# Recognition of chromate reductase by a nanobody

The target was a bacterial chromate reductase.

Target sequence: MNAASDNNQDIKILAFAGSLRSGSYNKAILRAAKKLAPKSMNIHIFDLEGIPLYNADVEANGDPGRVMEFKEAIRRSDGLLIATPEYNHGVPAVTKNAIDWASRPAKNAPLNEKPVGILGASPGRTGSARGQSQLRQAFEFTNSYCMPQPEILVSLAHKKFDNDGALTDETTRKYLEKYLEALYDWINKFSDQ

Starting nanobody, numbered sequentially rather than by antibody convention: QLQLQESGPGLVKPSETLSLTCTVSGGSVLNGNKLWGWIRQPPGKGLEWIGHIRYGGDTKYNPSLENRVTISVDTSKNQFSLKLSSVTAADTAVYYCARLARRNGKVVHRGQGTLVTVSS

Backbone model:
Amino acid sequence: MNAASDNNQDIKILAFAGSLRSGSYNKAILRAAKKLAPKSMNIHIFDLEGIPLYNADVEANGDPGRVMEFKEAIRRSDGLLIATPEYNHGVPAVTKNAIDWASRPAKNAPLNEKPVGILGASPGRTGSARGQSQLRQAFEFTNSYCMPQPEILVSLAHKKFDNDGALTDETTRKYLEKYLEALYDWINKFSDQ
Amino acid sequence: QLQLQESGPGLVKPSETLSLTCTVSGGSVLNGNKLWGWIRQPPGKGLEWIGHIRYGGDTKYNPSLENRVTISVDTSKNQFSLKLSSVTAADTAVYYCARLARRNGKVVHRGQGTLVTVSS
């Protein structure tokens, strides 16, 4: 028996940066990823502006409009691409708050069984390594399928983007291209199982 | 673990609409990277794909049935459904709901099936 021969290899990625500021290198790396993505990978960048702090009293009165939009975008996606900075050796409040909302409701949560890719950029030397590591722990509980490798840790980001936020570093561009290929394969692995 | 259960009338009169519901447990119809579909097996024949849907994506139907078939999702009940209009005796079959592999359409999980007879 054959299902439809659509052989739909196009995948929808919901991407977001764990930063609200317009000049964020994590927003810039997502824009670069969108430009570099293969034609079969459709990246939609969601801005976290307007998502309030998670509060169970707020949730009880109905999800705020921006939260509803965020959750719906996640549900409709084949997988996530999250660019996170690192603050104080850990995952930023904005990043964690997005995860906290997207883990609700616990039954049938948007994050459940969702493939996830993480990357990050930093003007410092670590490329958000500790922020990324801390974020991975959350996905154990949400039952999300976070891709274990490769990693993208863009250090010294101020030297790798121009003033318009375009990615200028050729080595980083090549790694990002390979990363996106790996993420494509990762997502398809779970779509076929 | 994922379980799929078909429900609906087992007898449908010719020219009427066949209507079935699949209740999903141990998984979510709201997950956009999963395909939820309907297949059937007429007596003495092989399996025939009817169509499938994914949340946030396209609905696809077997071209031989597309003018008569509608598949939809009820997110509040974690269910998806089949409506097949203008049925004839040729539509008598065991109907299964299923989760299908996205890339090749093969059955990954299916229900036990329900016989629907189209008879005067």

All structures and changes in binding were computed predictions, not laboratory measurements.

## CDR1 and its partner loops

The first mutant combined K34R in CDR1 with R102L in CDR3. K34 had formed a salt bridge with target E113, and R102 another with target D78. The pair ranked worse than the starting design and could not be placed reliably on the target. Leucine cannot pair with a carboxylate, which suggested one cause, although K34R may have contributed.

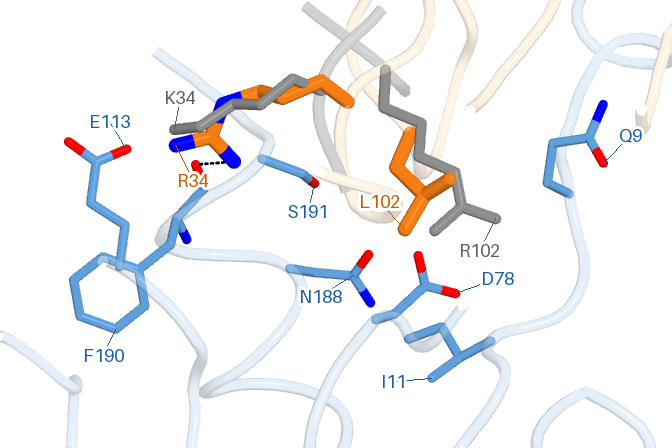
R102L and K34R near target D78 and E113, with old side chains gray, new ones orange and target residues blue. In every panel, a dashed line is a polar contact in that particular model; only those that persist from model to model count as bonds in the text.

L30A and N33D altered two CDR1 residues that had rested against target R75 and D78, respectively. By the model, this mutant was far less likely to bind. No dependable structure emerged, but a new negative charge beside target D78 was a plausible liability.

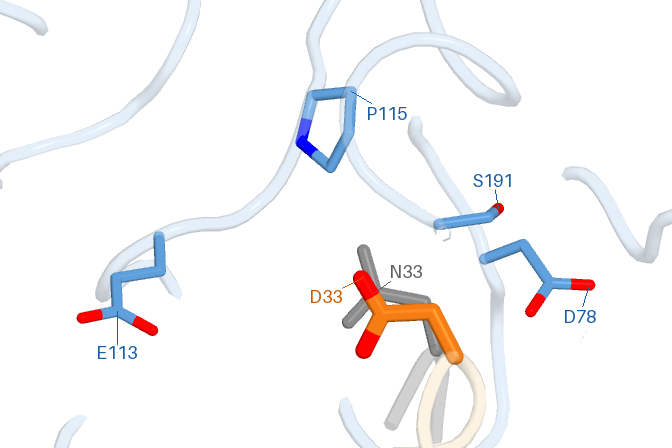
N33D beside target D78, E113, P115 and S191.

Also in CDR1, G27S replaced a glycine that grazed target N108, while N31L removed an amide hydrogen-bonded to target K114. The ranking was essentially unchanged, and the starting design remained the running best. L31 lay against target E113, S27 found no steady partner, and neighboring S28 left target N108. New packing may have offset the lost contacts.

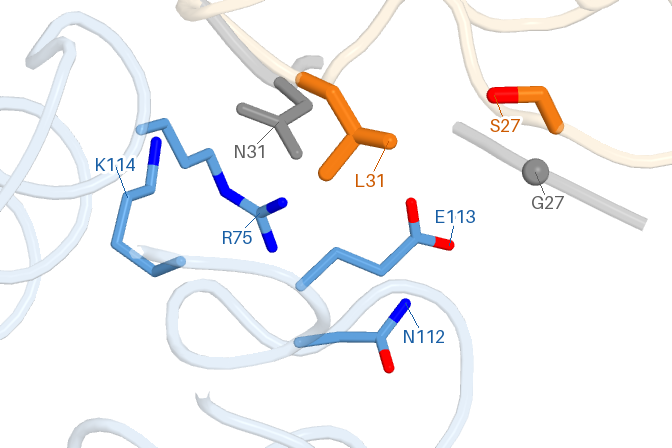
N31L and G27S with target R75, N112, E113 and K114.

N31D changed the same partner of target K114, this time alongside R99Y in CDR3, where arginine had hydrogen-bonded to the backbone of target Q193. The mutant ranked far lower, and its position was uncertain. Repulsion between D31 and target E113, or loss of the arginine's reach, could have been responsible.

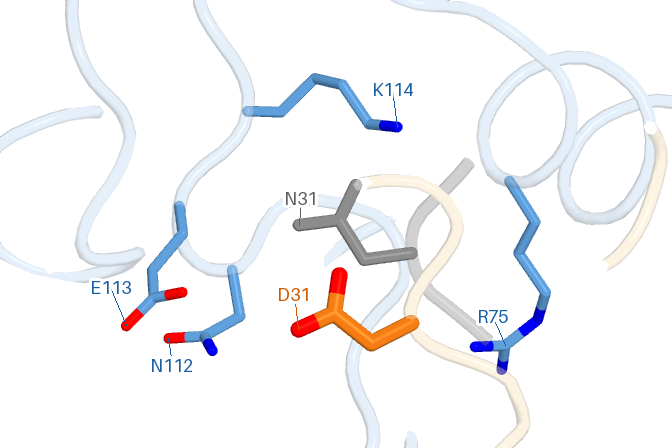
N31D among target R75, N112, E113 and K114.

## The CDR2 tyrosine and the rim

Y55V in CDR2 came with G105Y in CDR3. Y55 had hydrogen-bonded to target E72 and lain across the helix bearing E72, R75 and R76, whereas G105 only brushed target M1 and A3. The result was inferior by the score. The nanobody shifted, leaving V55 skimming target R75 and Y105 skimming target A4. New hydrogen bonds formed to target E113 and R76, but those to K114 and R75 disappeared. Valine was probably too short to cover the helix.

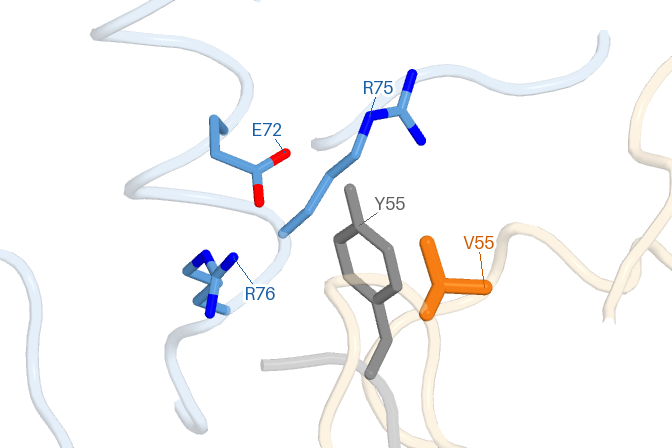
Y55V against target E72, R75 and R76.

The next mutant paired L30A, shortening the leucine against target R75, with G105L, at the glycine near the target's N-terminus. It ranked better and became the running best. A30 made only glancing contact with target R75, as did L105 with target N8, while N33 gained a hydrogen bond to the backbone of target E113. The edited residues' contacts did not explain the gain. The tolerance of L30A did, however, point to N33D as the earlier liability.

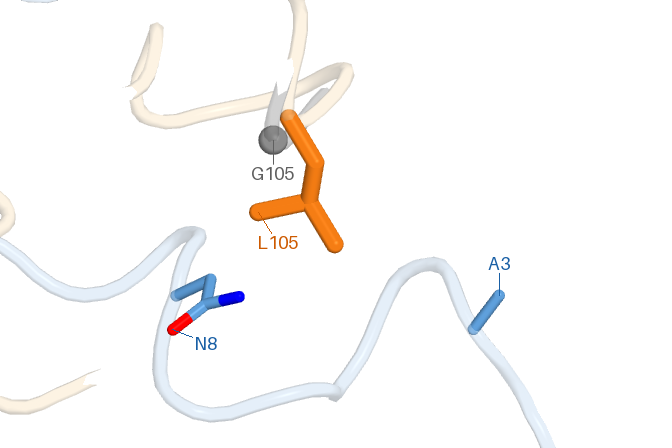
G105L near target A3 and N8.

## Around the target's acidic residues

On this background, N33Y and K34R changed adjacent CDR1 residues. N33 had touched target D78 and the E113 backbone, and K34 had paired with that glutamate's side chain. The edits were expected to reduce affinity sharply, and no reliable arrangement was found. A ring may have crowded position 33, though K34R had now appeared in two unfavorable pairs.

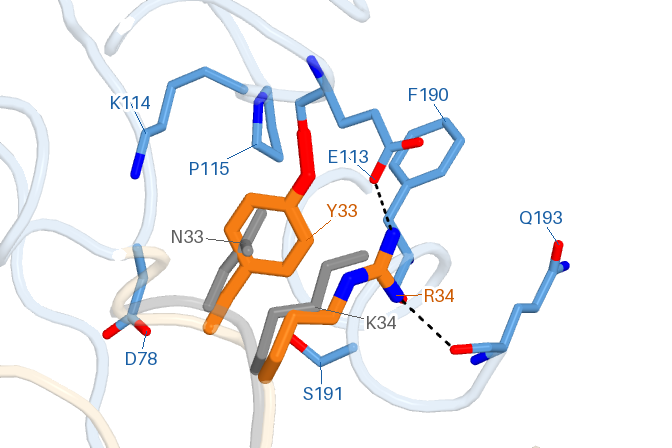
N33Y and K34R amid target D78, E113, P115 and F190.

Y55W enlarged the ring lying on target E72, R75 and R76, and L105P replaced the leucine that brushed target N8. This mutant ranked far worse than the running best, with no trustworthy geometry. Tryptophan lacks the hydroxyl suited to target E72, and proline restricts the backbone, so either could have spoiled the fit.

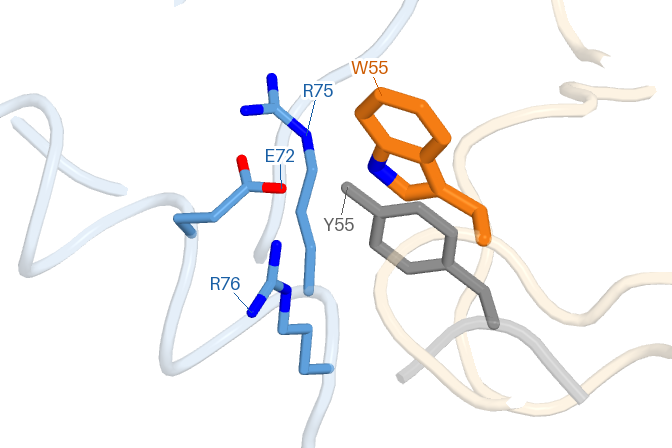
Y55W beside target E72, R75 and R76.

R102L and R103K replaced consecutive CDR3 arginines. R102 had bridged to target D78 and hydrogen-bonded to the target backbone at N8, D10 and S191. R103 had bridged to target D192 and touched target Q9 and N188. The model judged binding much less likely and gave no firm placement. Lysine kept one positive charge, but apparently could not sustain a network built on two guanidinium groups.

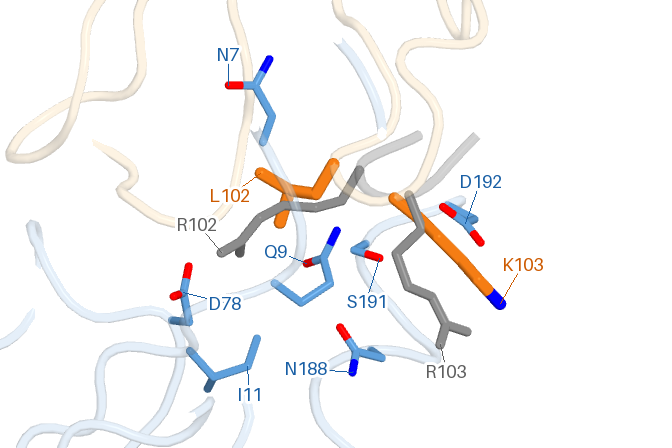
R102L and R103K with target Q9, D78, N188, S191 and D192.

G56W added an indole in CDR2, where the glycine backbone had hydrogen-bonded to target K12, and R103Y removed the charge facing target D192. By the score, the mutant was greatly inferior. W56 met target R76, and Y103 hydrogen-bonded to target D192, but CDR1 lost its polar links to target E113 and K114. The local contacts seemingly came at the expense of the wider fit.

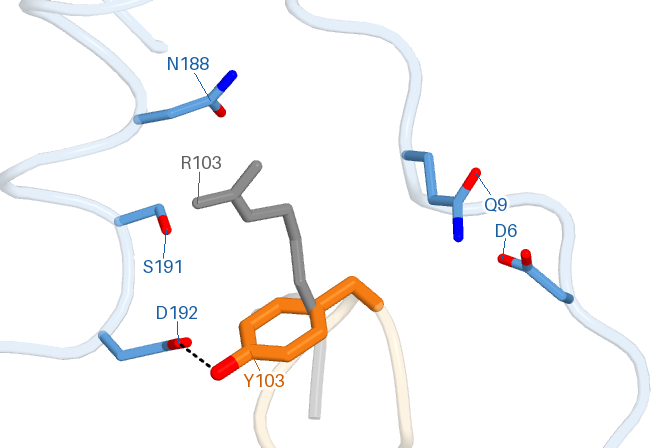
R103Y near target Q9, N188 and D192.

N33F replaced the amide contacting target D78 and E113, while D58K reversed a CDR2 charge that lightly touched target N7. The pair ranked far lower and left the binding mode unresolved. Phenylalanine offers no side-chain hydrogen bond, a possible cost that could not be separated from the charge reversal.

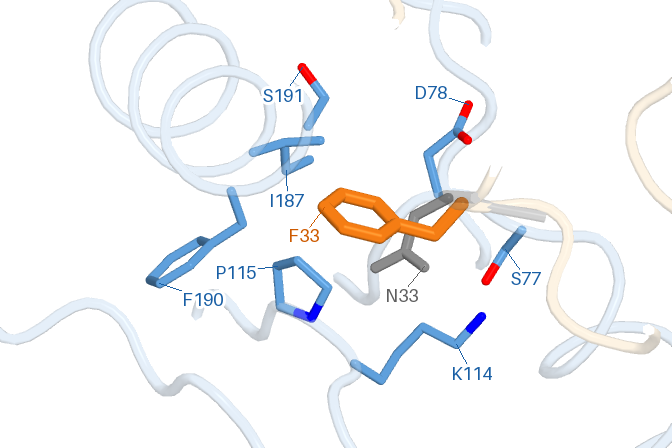
N33F among target D78, K114, P115 and F190.

N33F, at the same site by target D78 and E113, was then combined with D58P, at the aspartate near target N7. Again the mutant ranked far worse, without a reliable complex. Position 58 might have mattered in both, but the aspartate, tyrosine and phenylalanine mutants together suggested that position 33 needed a small, neutral, polar side chain.

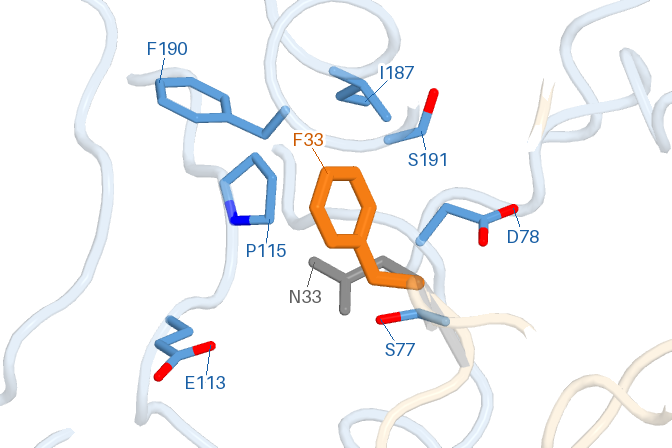
N33F with target D78, E113, I187 and S191.

G32H and R103H placed histidines at a CDR1 glycine bonded backbone to backbone with target R75, and at the arginine paired with target D192. Affinity was expected to fall. H32 kept the backbone bond and added packing against target K12, R76 and S77, while N33 switched hydrogen-bond partners. H103 still touched target D192 but formed no salt bridge, a loss that may have outweighed the added packing.

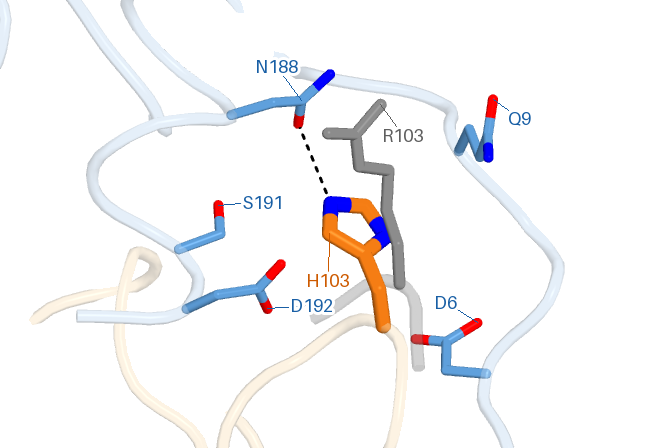
R103H beside target Q9, N188, S191 and D192.

## The CDR2 turn and the loop flanks

Within CDR2, G56V altered the glycine whose backbone bonded to target K12, and K60R the lysine resting on target N7. This mutant ranked much lower, with no settled orientation. As with G56W, adding a side chain may have strained a turn suited to glycine, although neither edit was tested alone.

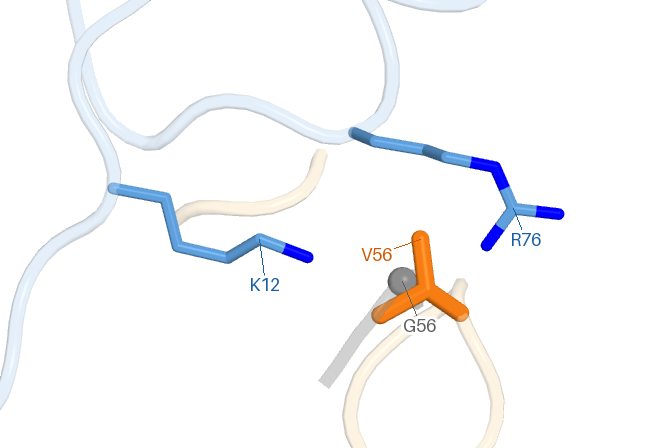
G56V laid onto the running best's pose, beside target K12 and R76.

G57R in CDR2 and K106R in CDR3 changed residues that had no consistent contact with the target. The mutant was more likely to bind, by the model, and became the running best. R57 formed a salt bridge with target D78 and a hydrogen bond to the target's R76 backbone, despite lying against the like-charged target K12. R106 reached the backbone of target D192. Hydrogen bonds from N33 and R102 rearranged, and G56 lost its bond to target K12. The arginines probably helped by reaching additional acceptors, though their shares were unknown.

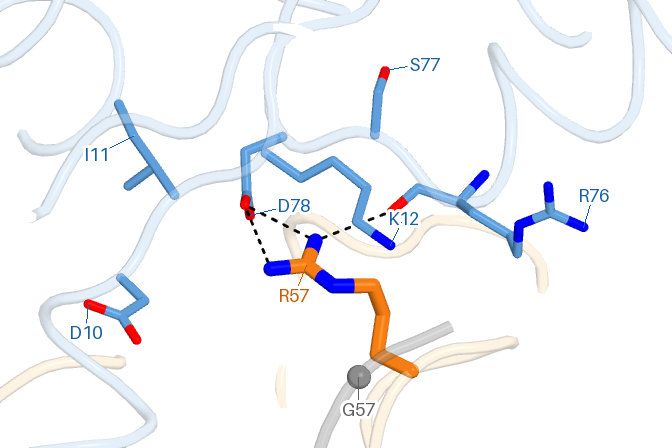
G57R near target K12, R76, S77 and D78.

S28T in CDR1 and V108L in CDR3 each added one carbon, at residues that had touched target N108 and Q193, respectively. The pair was superior by the score and was kept. T28 hydrogen-bonded to target N108 and N112 and, through its backbone, to target E113. L108 lay against target D192, while nanobody framework residues T75 and N78 met target R75 and N108, respectively. These modest enlargements may have seated the nanobody more closely.

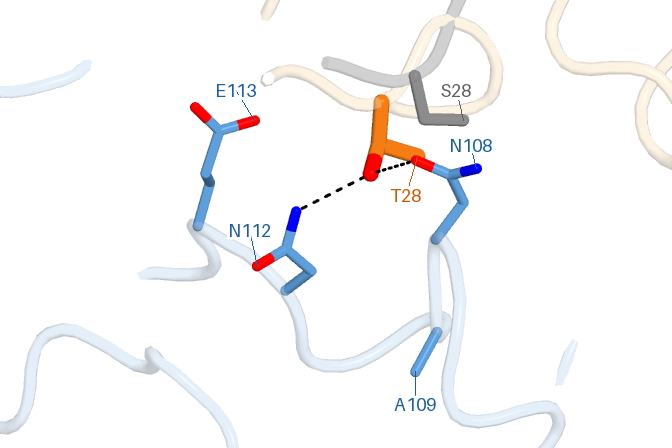
S28T with target N108, A109, N112 and E113.

## The interface as a whole

The overall best design carried S28T, L30A, G57R, G105L, K106R and V108L. It ranked far higher than the start, and its interface was predicted with confidence.

Final sequence: QLQLQESGPGLVKPSETLSLTCTVSGGTVANGNKLWGWIRQPPGKGLEWIGHIRYGRDTKYNPSLENRVTISVDTSKNQFSLKLSSVTAADTAVYYCARLARRNLRVLHRGQGTLVTVSS

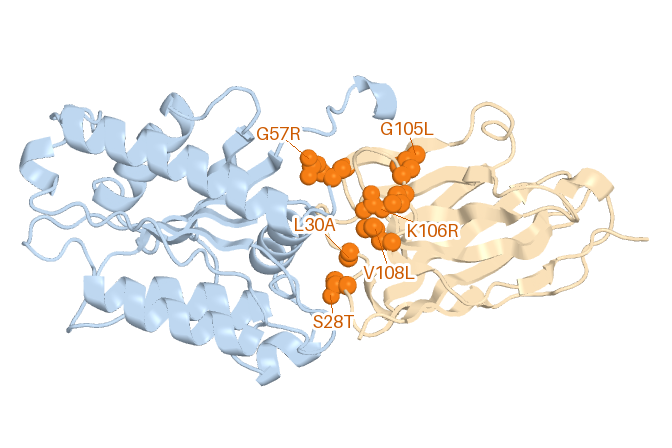
The final complex, with the target pale blue, the nanobody pale orange and side chains differing from the start as orange spheres.

The predictions favored long, positive side chains facing the target's carboxylates. In the final complex, nanobody R54, R57 and R102 converged on target D78, with R57 also reaching target D6. Nanobody K34 and R99 now paired with target D192, and R103 hydrogen-bonded to target Q193.

Around these charges, the predictions preferred compact polar residues at nanobody positions 28 and 33, glycine at 32 and 56, and tyrosine at 55 across the target's helix. Position 31 retained asparagine for target K114, though leucine appeared tolerable, and leucine at 108 supplied packing. Nanobody A30, L105 and R106 arrived in favorable pairs but were not among the final principal contacts.

The changes to avoid were acidic residues at 31 or 33, rings at 32 or 33, added bulk at 56, and replacement of K34, Y55 or the arginines at 99, 102 and 103. Because every mutant carried two edits, each preference for a single position remained an inference.